The target is the S1 motif domain of RRP5, an rRNA biogenesis protein from Arabidopsis thaliana. The binder is a nanobody, and each chain is numbered sequentially as shown, without an antibody numbering scheme.

Target sequence: GDMISGRIRRVEPFGLFIDIDQTGMVGLCHISQLSDDRMENVQARYKAGESVRAKILKLDEEKKRISLGMK

Starting nanobody: QVQLVETGGGLVQPGGSLRLSCTASGFTFSDYLMHWVRQAPGKGLEWLSGITGEDGTAFYADSVKGRFTISRDNAKNTLYLQMNSLQPDDTAVYFCAKENDDWRERGFGYWGQGTQVTVSS

In silico complex, binder last:
């Protein structure tokens, strides 16, 4: 999948919702895709507004959903 | 109209097991990430586990990893939570939740009425 850049829109216990730059779309990076290992406290490691880069894992154009990876 | 109905709660002794079920209707179940969350007396909501739609990738909060197993049966529109090694701190109302259609919205979009789990001697 392609790389994108974005900003963290919000942090949830199960992952990061990311505003993808220049698209108006929001992607989700599940906690299993943030690290290969033990990501114990996602909310302590990331905060809203932070710039990130991510890889597109799945794209569902019909539902406008993008799954992201940050490993 | 989205409906989620949790069942399988009850009273169990410490160390025991329960399997919760959540029957879904009103949406294409296999398209959505589904979650289990709980609320203990006097506490806020605690996210426990989630599972992706078609490929079934599961993830867990550290507090339940190794004891709870999330699964789904897309043919039956049913989400499951197998809970093992239950302890009194697991006492709570357990809710099944569907992710929001619009990921810009905060929180869980839809959730059921909940099922009570009580772990006590």
């Amino acid at each position: 999948g392609d790389m994108i850049s974005g900003r963290i829109r919000r942090v949830e216990p199960f992952g990061l919702f990311i505003d993808i730059d220049q698209t108006g779309m929001v992607g989700l990076c599940h906690i299993s895709q943030l690290s290969d290992d033990r990501m114990e406290n996602v909310q302590a490691r990331y905060k809203a507004g932070e710039s990130v880069r991510a890889k597109i894992l799945k794209l569902d154009e019909e539902k406008k959903r993008i799954s992201l990876g940050m490993k | 109209q989205v409906q989620l109905v949790e069942t399988g709660g009850g009273l169990v002794q410490p160390g025991g097991s329960l399997r919760l079920s959540c029957t879904a209707s009103g949406f294409t179940f296999s398209d959505y990430l589904m979650h289990w969350v709980r609320q203990a007396p006097g506490k806020g909501l605690e996210w426990l586990s989630g599972i992706t739609g078609e490929d079934g990738t599961a993830f867990y909060a550290d507090s339940v990893k190794g004891r709870f197993t999330i699964s789904r049966d897309n043919a039956k529109n049913t989400l499951y939570l197998q809970m093992n090694s239950l302890q009194p701190d697991d006492t709570a109302v357990y809710f099944c939740a569907k992710e929001n259609d619009d990921w810009r919205e905060r929180g869980f979009g839809y959730w059921g009425q909940g099922t009570q789990v009580t772990v006590s001697s």

The site spans several strands of the target and their adjoining loops. It combines nonpolar residues, including Phe14, Phe17, Val26 and Leu28, with the polar His30 and Ser32 and basic residues such as Arg10, Arg38, Lys63 and Arg65.

All binding verdicts here are computed from predicted structures; nothing is measured. Each variant carries one replacement in the binder and is compared with its parent, the best design so far. The first parent is the starting nanobody, which cannot be placed on the target with confidence.

## Tyrosine at position 57

With tyrosine in place of Thr57, in CDR2, the predicted binding verdict is no change. The new ring rests against target Ser32, but this contact brings no clear advantage, and the parent keeps its threonine.

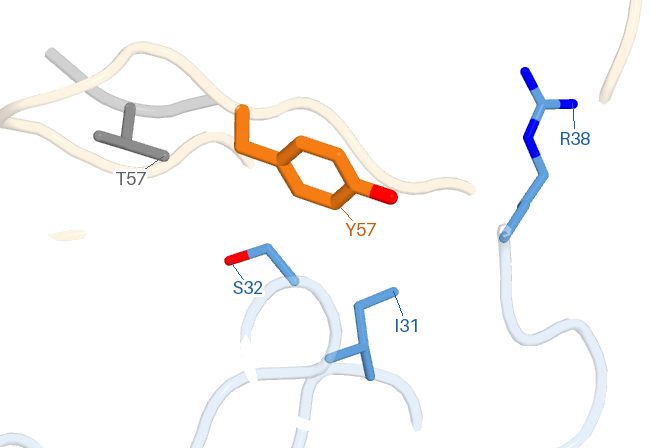
Tyrosine (orange) in place of Thr57 (gray), with target Ile31, Ser32 and Arg38 in blue. Here and below, any dashes link polar atoms that lie close in one sampled model; the text goes by what most predictions agree on, which may be fewer bonds.

## Aspartate at position 99

Should aspartate be adopted in place of Glu99, in CDR3, the target is expected to be held more weakly. Aspartate keeps the charge but is one methylene shorter, so reach may matter, although neither design has a pose reliable enough to show it. Glu99 stays.

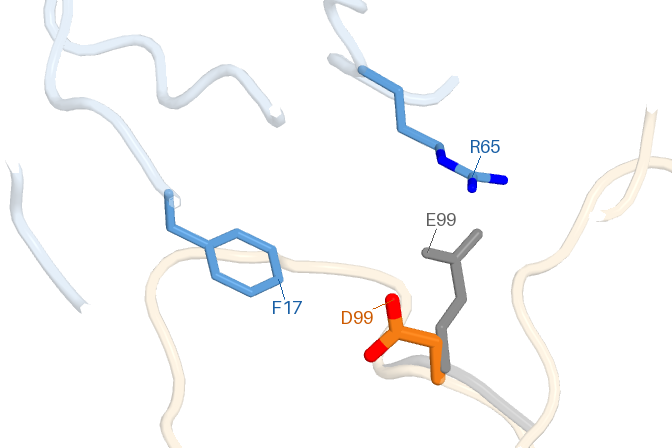
Aspartate in place of Glu99, with target Phe17 and Arg65.

## Arginine at position 105

For the variant with arginine in place of Glu105, in CDR3, the computed affinity holds steady. Arg105 hydrogen-bonds to target Arg10 through its own backbone. Such a bond needs no particular side chain, which may explain why reversing the charge matters so little. The parent is retained.

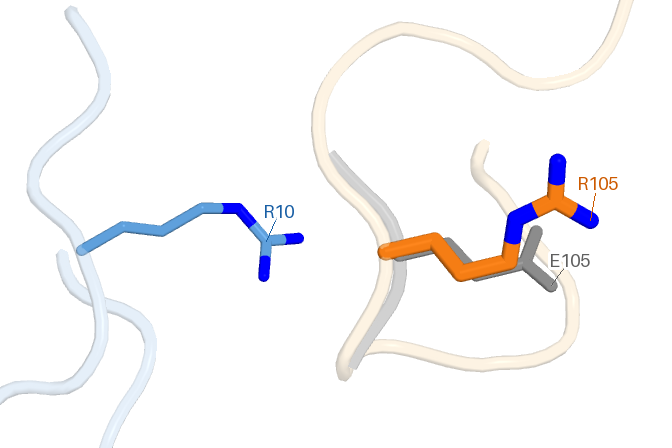
Arginine in place of Glu105, with target Arg10.

## Methionine at position 101

The variant with methionine in place of Asp101, set against the parent, is a weaker predicted binder. CDR3 exchanges a short acid for a flexible nonpolar chain. Both poses are uncertain, so no contact accounts for the decline, and Asp101 is kept.

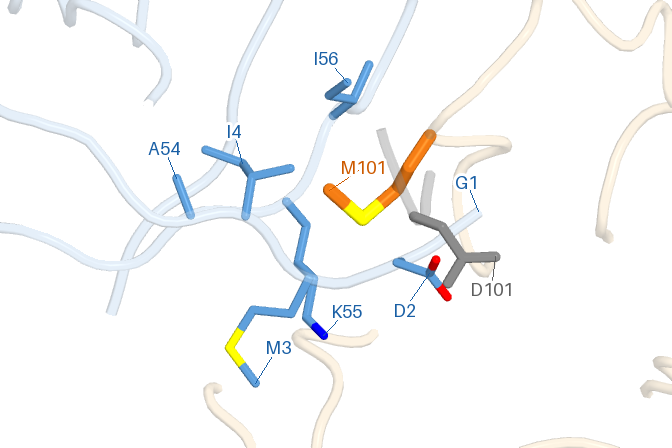
Methionine in place of Asp101, with the parent laid onto the variant's pose and target residues including Asp2, Met3, Ile4 and Lys55.

## Glutamine at position 103

With glutamine in place of Trp103, in CDR3, the modelled verdict is poorer binding. The loss of a broad aromatic surface is a plausible cause, though neither design docks reliably enough to confirm it. The replacement is dropped.

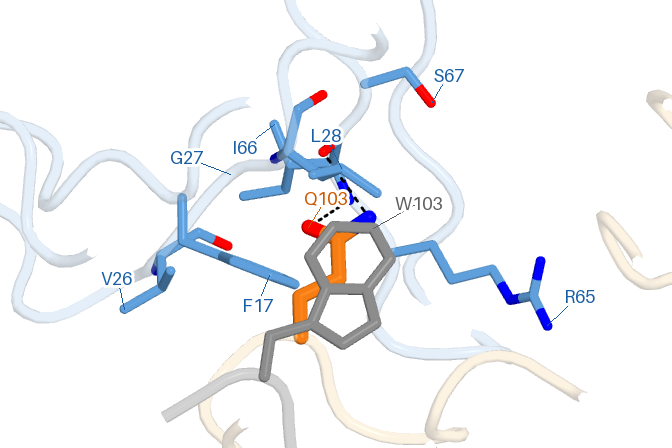
Glutamine in place of Trp103, with target residues including Phe17, Val26, Leu28 and Arg65.

## Leucine at position 32

Should leucine stand in place of Tyr32, in CDR1, the predicted hold on the target loosens. Leucine offers neither the ring nor the hydroxyl of tyrosine, and without a dependable pose their contributions cannot be separated. Tyr32 remains.

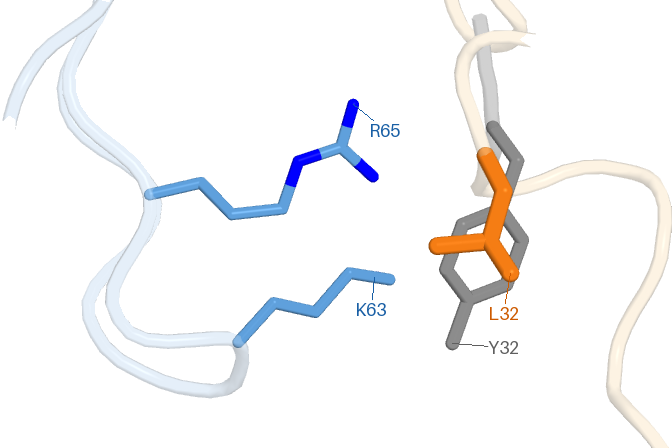
Leucine in place of Tyr32, with target Lys63 and Arg65.

## Asparagine at position 106

For asparagine in place of Arg106, the predicted affinity is about the same. Removing a positive charge from CDR3 might seem suited to a basic site, but the binder's placement stays unresolved and no benefit appears. The parent stands.

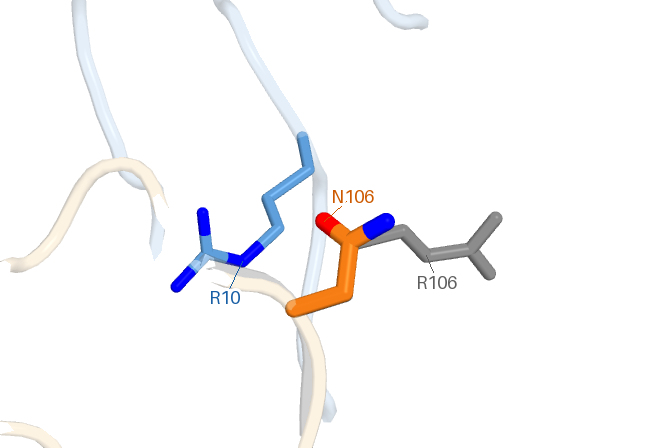
Asparagine in place of Arg106, with target Arg10.

## Tyrosine at position 33

The variant with tyrosine in place of Leu33 is computed to bind about as well as the parent. The larger, aromatic side chain in CDR1 leaves the pose in doubt, with no trustworthy contacts to compare. Leu33 is retained.

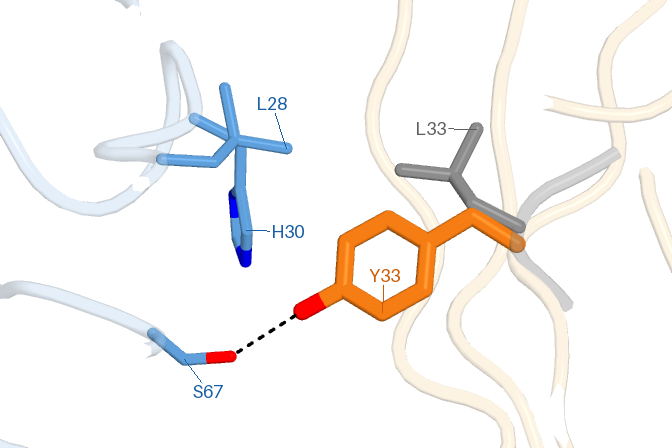
Tyrosine in place of Leu33, with target Leu28, His30 and Ser67.

## Asparagine at position 59

With asparagine in place of Phe59, in CDR2, the verdict is improved predicted binding. Unlike its parent, this variant settles into a credible pose, in which Asn59 hydrogen-bonds to the backbone of target Pro13 and lies against target Phe14 and Ile31. An amide can donate a hydrogen bond to a main-chain carbonyl, as a phenyl ring cannot, and this directional contact probably helps locate the binder. The variant becomes the parent.

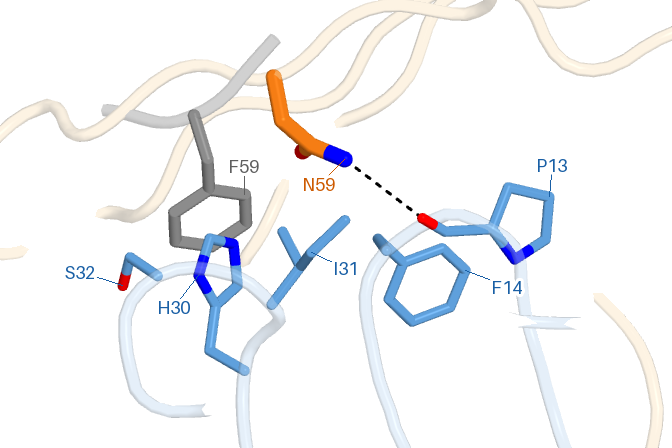
Asparagine in place of Phe59, with target Pro13, Phe14, His30, Ile31 and Ser32.

## Tyrosine at position 57, alongside Asn59

Should tyrosine now be adopted in place of Thr57, the target is predicted to be held more tightly. Threonine only grazes target His30 and Ser32, whereas the longer aromatic side chain packs against both. The same replacement is neutral alongside Phe59, which suggests that the extra packing pays only once Asn59 helps seat CDR2. Tyr57 is carried forward with Asn59.

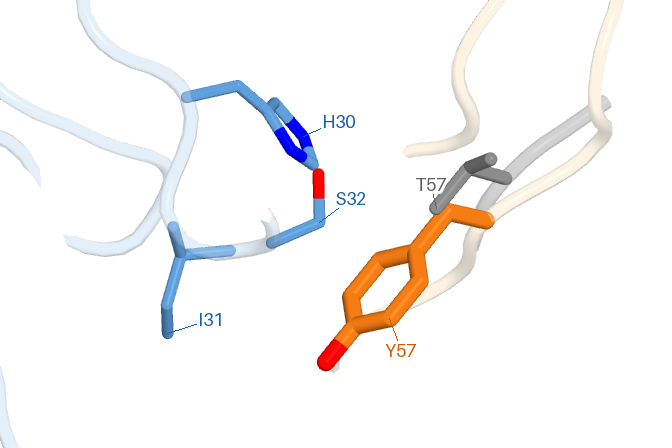
Tyrosine in place of Thr57, with target His30, Ile31 and Ser32.

## Serine at position 57

For serine in place of Tyr57, the modelled affinity declines. Contact with target His30 and Ser32 becomes marginal again, and the backbone of binder Arg104 loses its hydrogen bond to target Arg10. Serine and threonine both carry a hydroxyl, so tyrosine's advantage appears to lie in its ring and reach. Tyr57 stays.

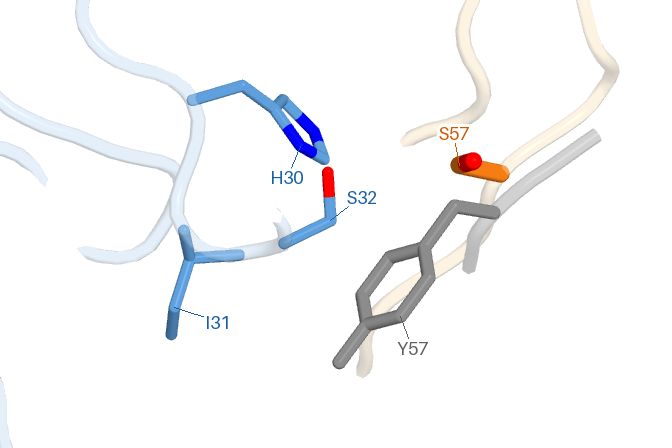
Serine in place of Tyr57, with target His30, Ile31 and Ser32.

## Tyrosine at position 100

The variant with tyrosine in place of Asn100, in CDR3, is predicted to be equivalent to its parent. The backbone of Asn100 hydrogen-bonds to target Arg65, while Tyr100 finds no consistent partner. Elsewhere, binder Arg104 loses its backbone bond to target Arg10, and binder Tyr57 gains packing against target Arg38. These changes may offset one another, and the replacement is not taken up.

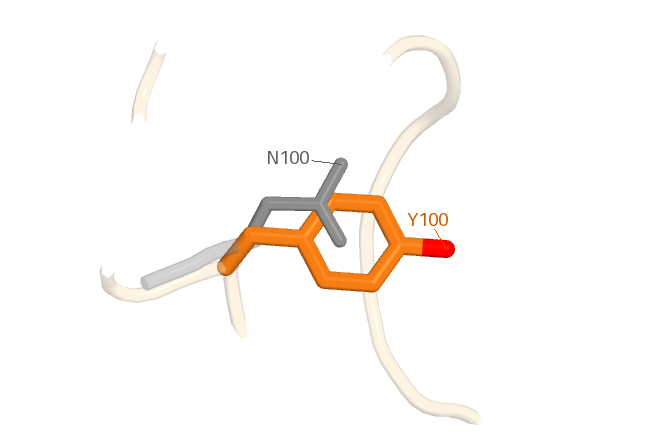
Tyrosine in place of Asn100, with no target residue near enough to be drawn.

## Aspartate at position 59

With aspartate in place of Asn59, the computed verdict is weaker binding. Packing against target Ile31 survives, but the hydrogen bond to the backbone of target Pro13 does not. Aspartate has nearly the shape of asparagine yet, like phenylalanine, lacks a side-chain donor. This points to the amide as the useful feature, and Asn59 is kept.

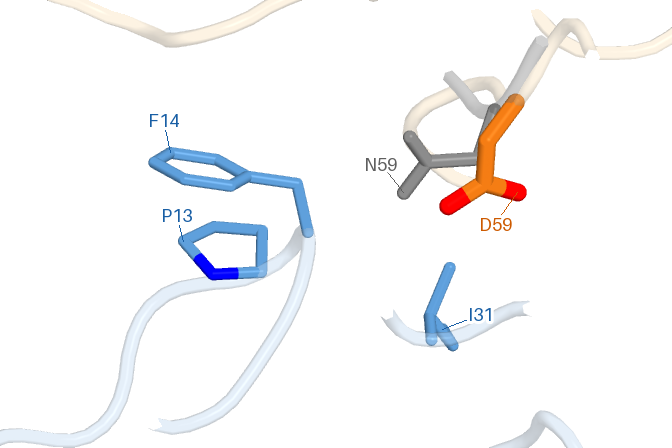
Aspartate in place of Asn59, with target Pro13, Phe14 and Ile31.

## Histidine at position 99

Should histidine be put in place of Glu99, the target is expected to be held far more weakly. In the parent, Glu99 forms a salt bridge with target Arg65; the variant has no reliable pose at all. Histidine cannot supply the negative charge. Together with the earlier aspartate result, this suggests that both charge and length matter, and Glu99 remains.

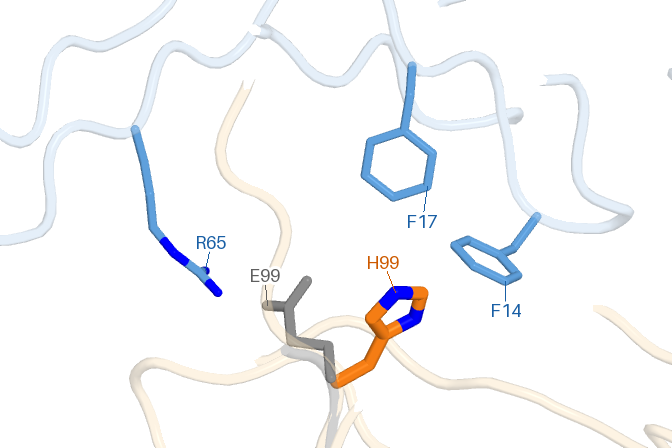
Histidine in place of Glu99, with the variant laid onto the parent's pose beside target Phe14, Phe17 and Arg65.

## Tyrosine at position 103

For tyrosine in place of Trp103, the predicted affinity improves. Both residues cover target Phe17, Val26, Gly27, Leu28 and Arg65, and both bond through their backbone to target Arg10. Tyrosine gives up contact with target Ile66 but adds a hydrogen bond to Arg65.

The changes extend to other binder residues: Tyr32 gains a hydrogen bond to target Lys63 and Leu33 meets target His30, while Arg104 loses its backbone bond to target Arg10. The smaller ring seems to preserve most of the nonpolar packing while offering a hydroxyl to the neighbouring arginine. This variant becomes the parent.

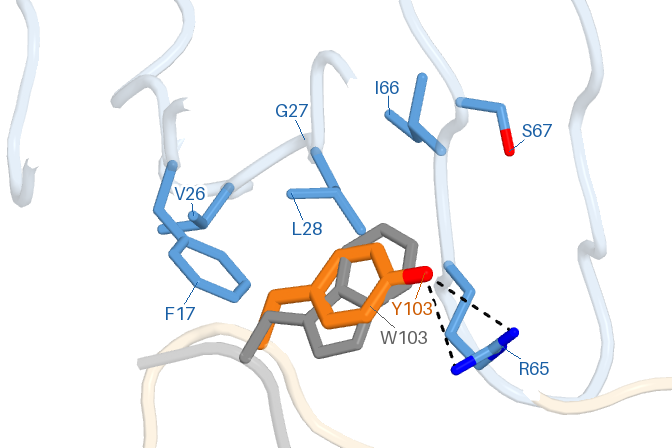
Tyrosine in place of Trp103, with target residues including Phe17, Val26, Leu28, Arg65 and Ile66.

## Aspartate at position 32

The variant with aspartate in place of Tyr32, compared with the parent, is modelled as a weaker binder. Tyrosine hydrogen-bonds to target Lys63 and leans on target Arg65, whereas aspartate forms salt bridges with both. However, binder Glu99 loses its own bridge to Arg65, though it gains packing against target Phe14. Binder Lys98 also comes close to the like charges of Lys63 and Arg65, and binder Asn59 loses its packing against target Ile31. The new ion pairs apparently fail to repay these disturbances, and Tyr32 is retained.

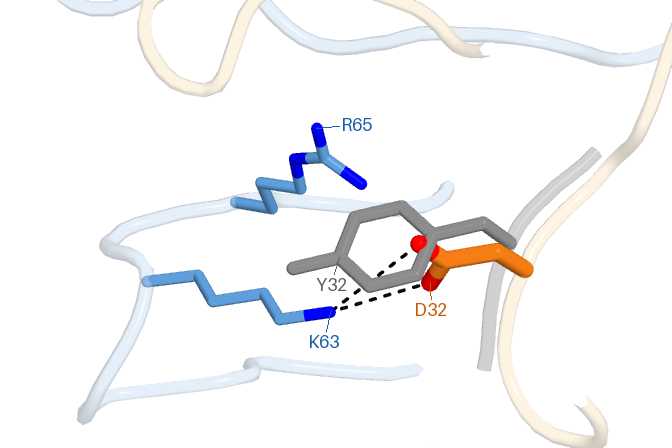
Aspartate in place of Tyr32, with target Lys63 and Arg65.

## Aspartate at position 103

With aspartate in place of Tyr103, the verdict is much poorer predicted binding. The parent's ring spans target Phe17 and Val26 to Leu28 and bonds to target Arg65, but the variant can no longer be placed with confidence. A small carboxylate is costly to bury and probably cannot cover this largely nonpolar patch, a reading consistent with the glutamine result. Tyr103 stays.

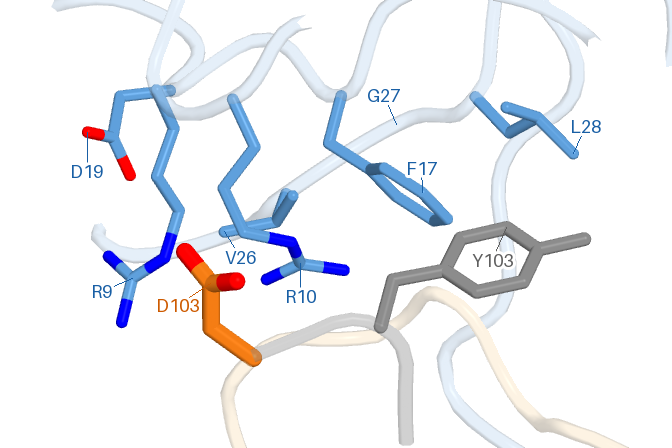
Aspartate in place of Tyr103, with the variant laid onto the parent's pose beside target residues including Arg10, Phe17, Asp19, Val26 and Leu28.

## The resulting design

The best design overall has tyrosine in place of Thr57, asparagine in place of Phe59 and tyrosine in place of Trp103. It is predicted to bind far better than the starting nanobody, and its interface is modelled with moderate confidence.

Final nanobody: QVQLVETGGGLVQPGGSLRLSCTASGFTFSDYLMHWVRQAPGKGLEWLSGITGEDGYANYADSVKGRFTISRDNAKNTLYLQMNSLQPDDTAVYFCAKENDDYRERGFGYWGQGTQVTVSS

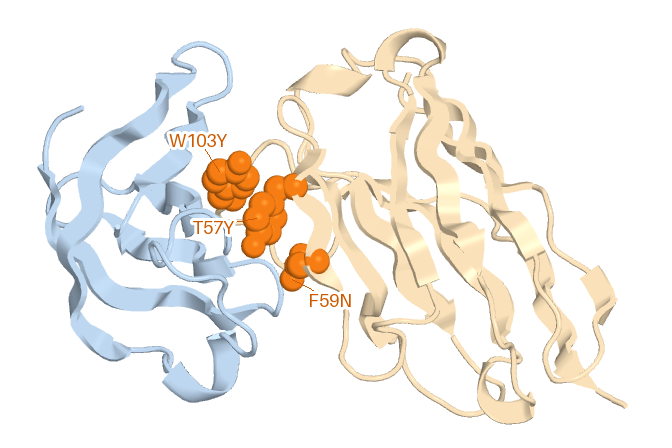
The whole final complex, with the target pale blue, the binder pale orange and the side chains that differ from the start as orange spheres.

## What the target asks of a binder

In CDR3, the predictions favor an aromatic residue at binder position 103 to cover target Phe17 and Val26 to Leu28, preferably tyrosine, which also bonds to target Arg65. They favor glutamate at 99 to pair with that same arginine. Binder positions 100, 104 and 105 add backbone hydrogen bonds, and the replacements tried at 100 and 105 make little difference.

In CDR2, the preference is for asparagine at 59, donating a hydrogen bond to the backbone of target Pro13. With that in place, tyrosine is favored at 57, where it packs against target His30 and Ser32 and, in the final model, bonds to target Arg38. In CDR1, tyrosine at 32 engages target Lys63 and Arg65 and fares better than leucine or aspartate.

The predictions disfavor nonaromatic polar residues at 103, a shorter acid or histidine at 99, side chains without a donor at 59, and small ones at 57. Nor do they reward simply offering acid to this basic site: aspartate lowers the predicted affinity at each of positions 32, 59, 99 and 103.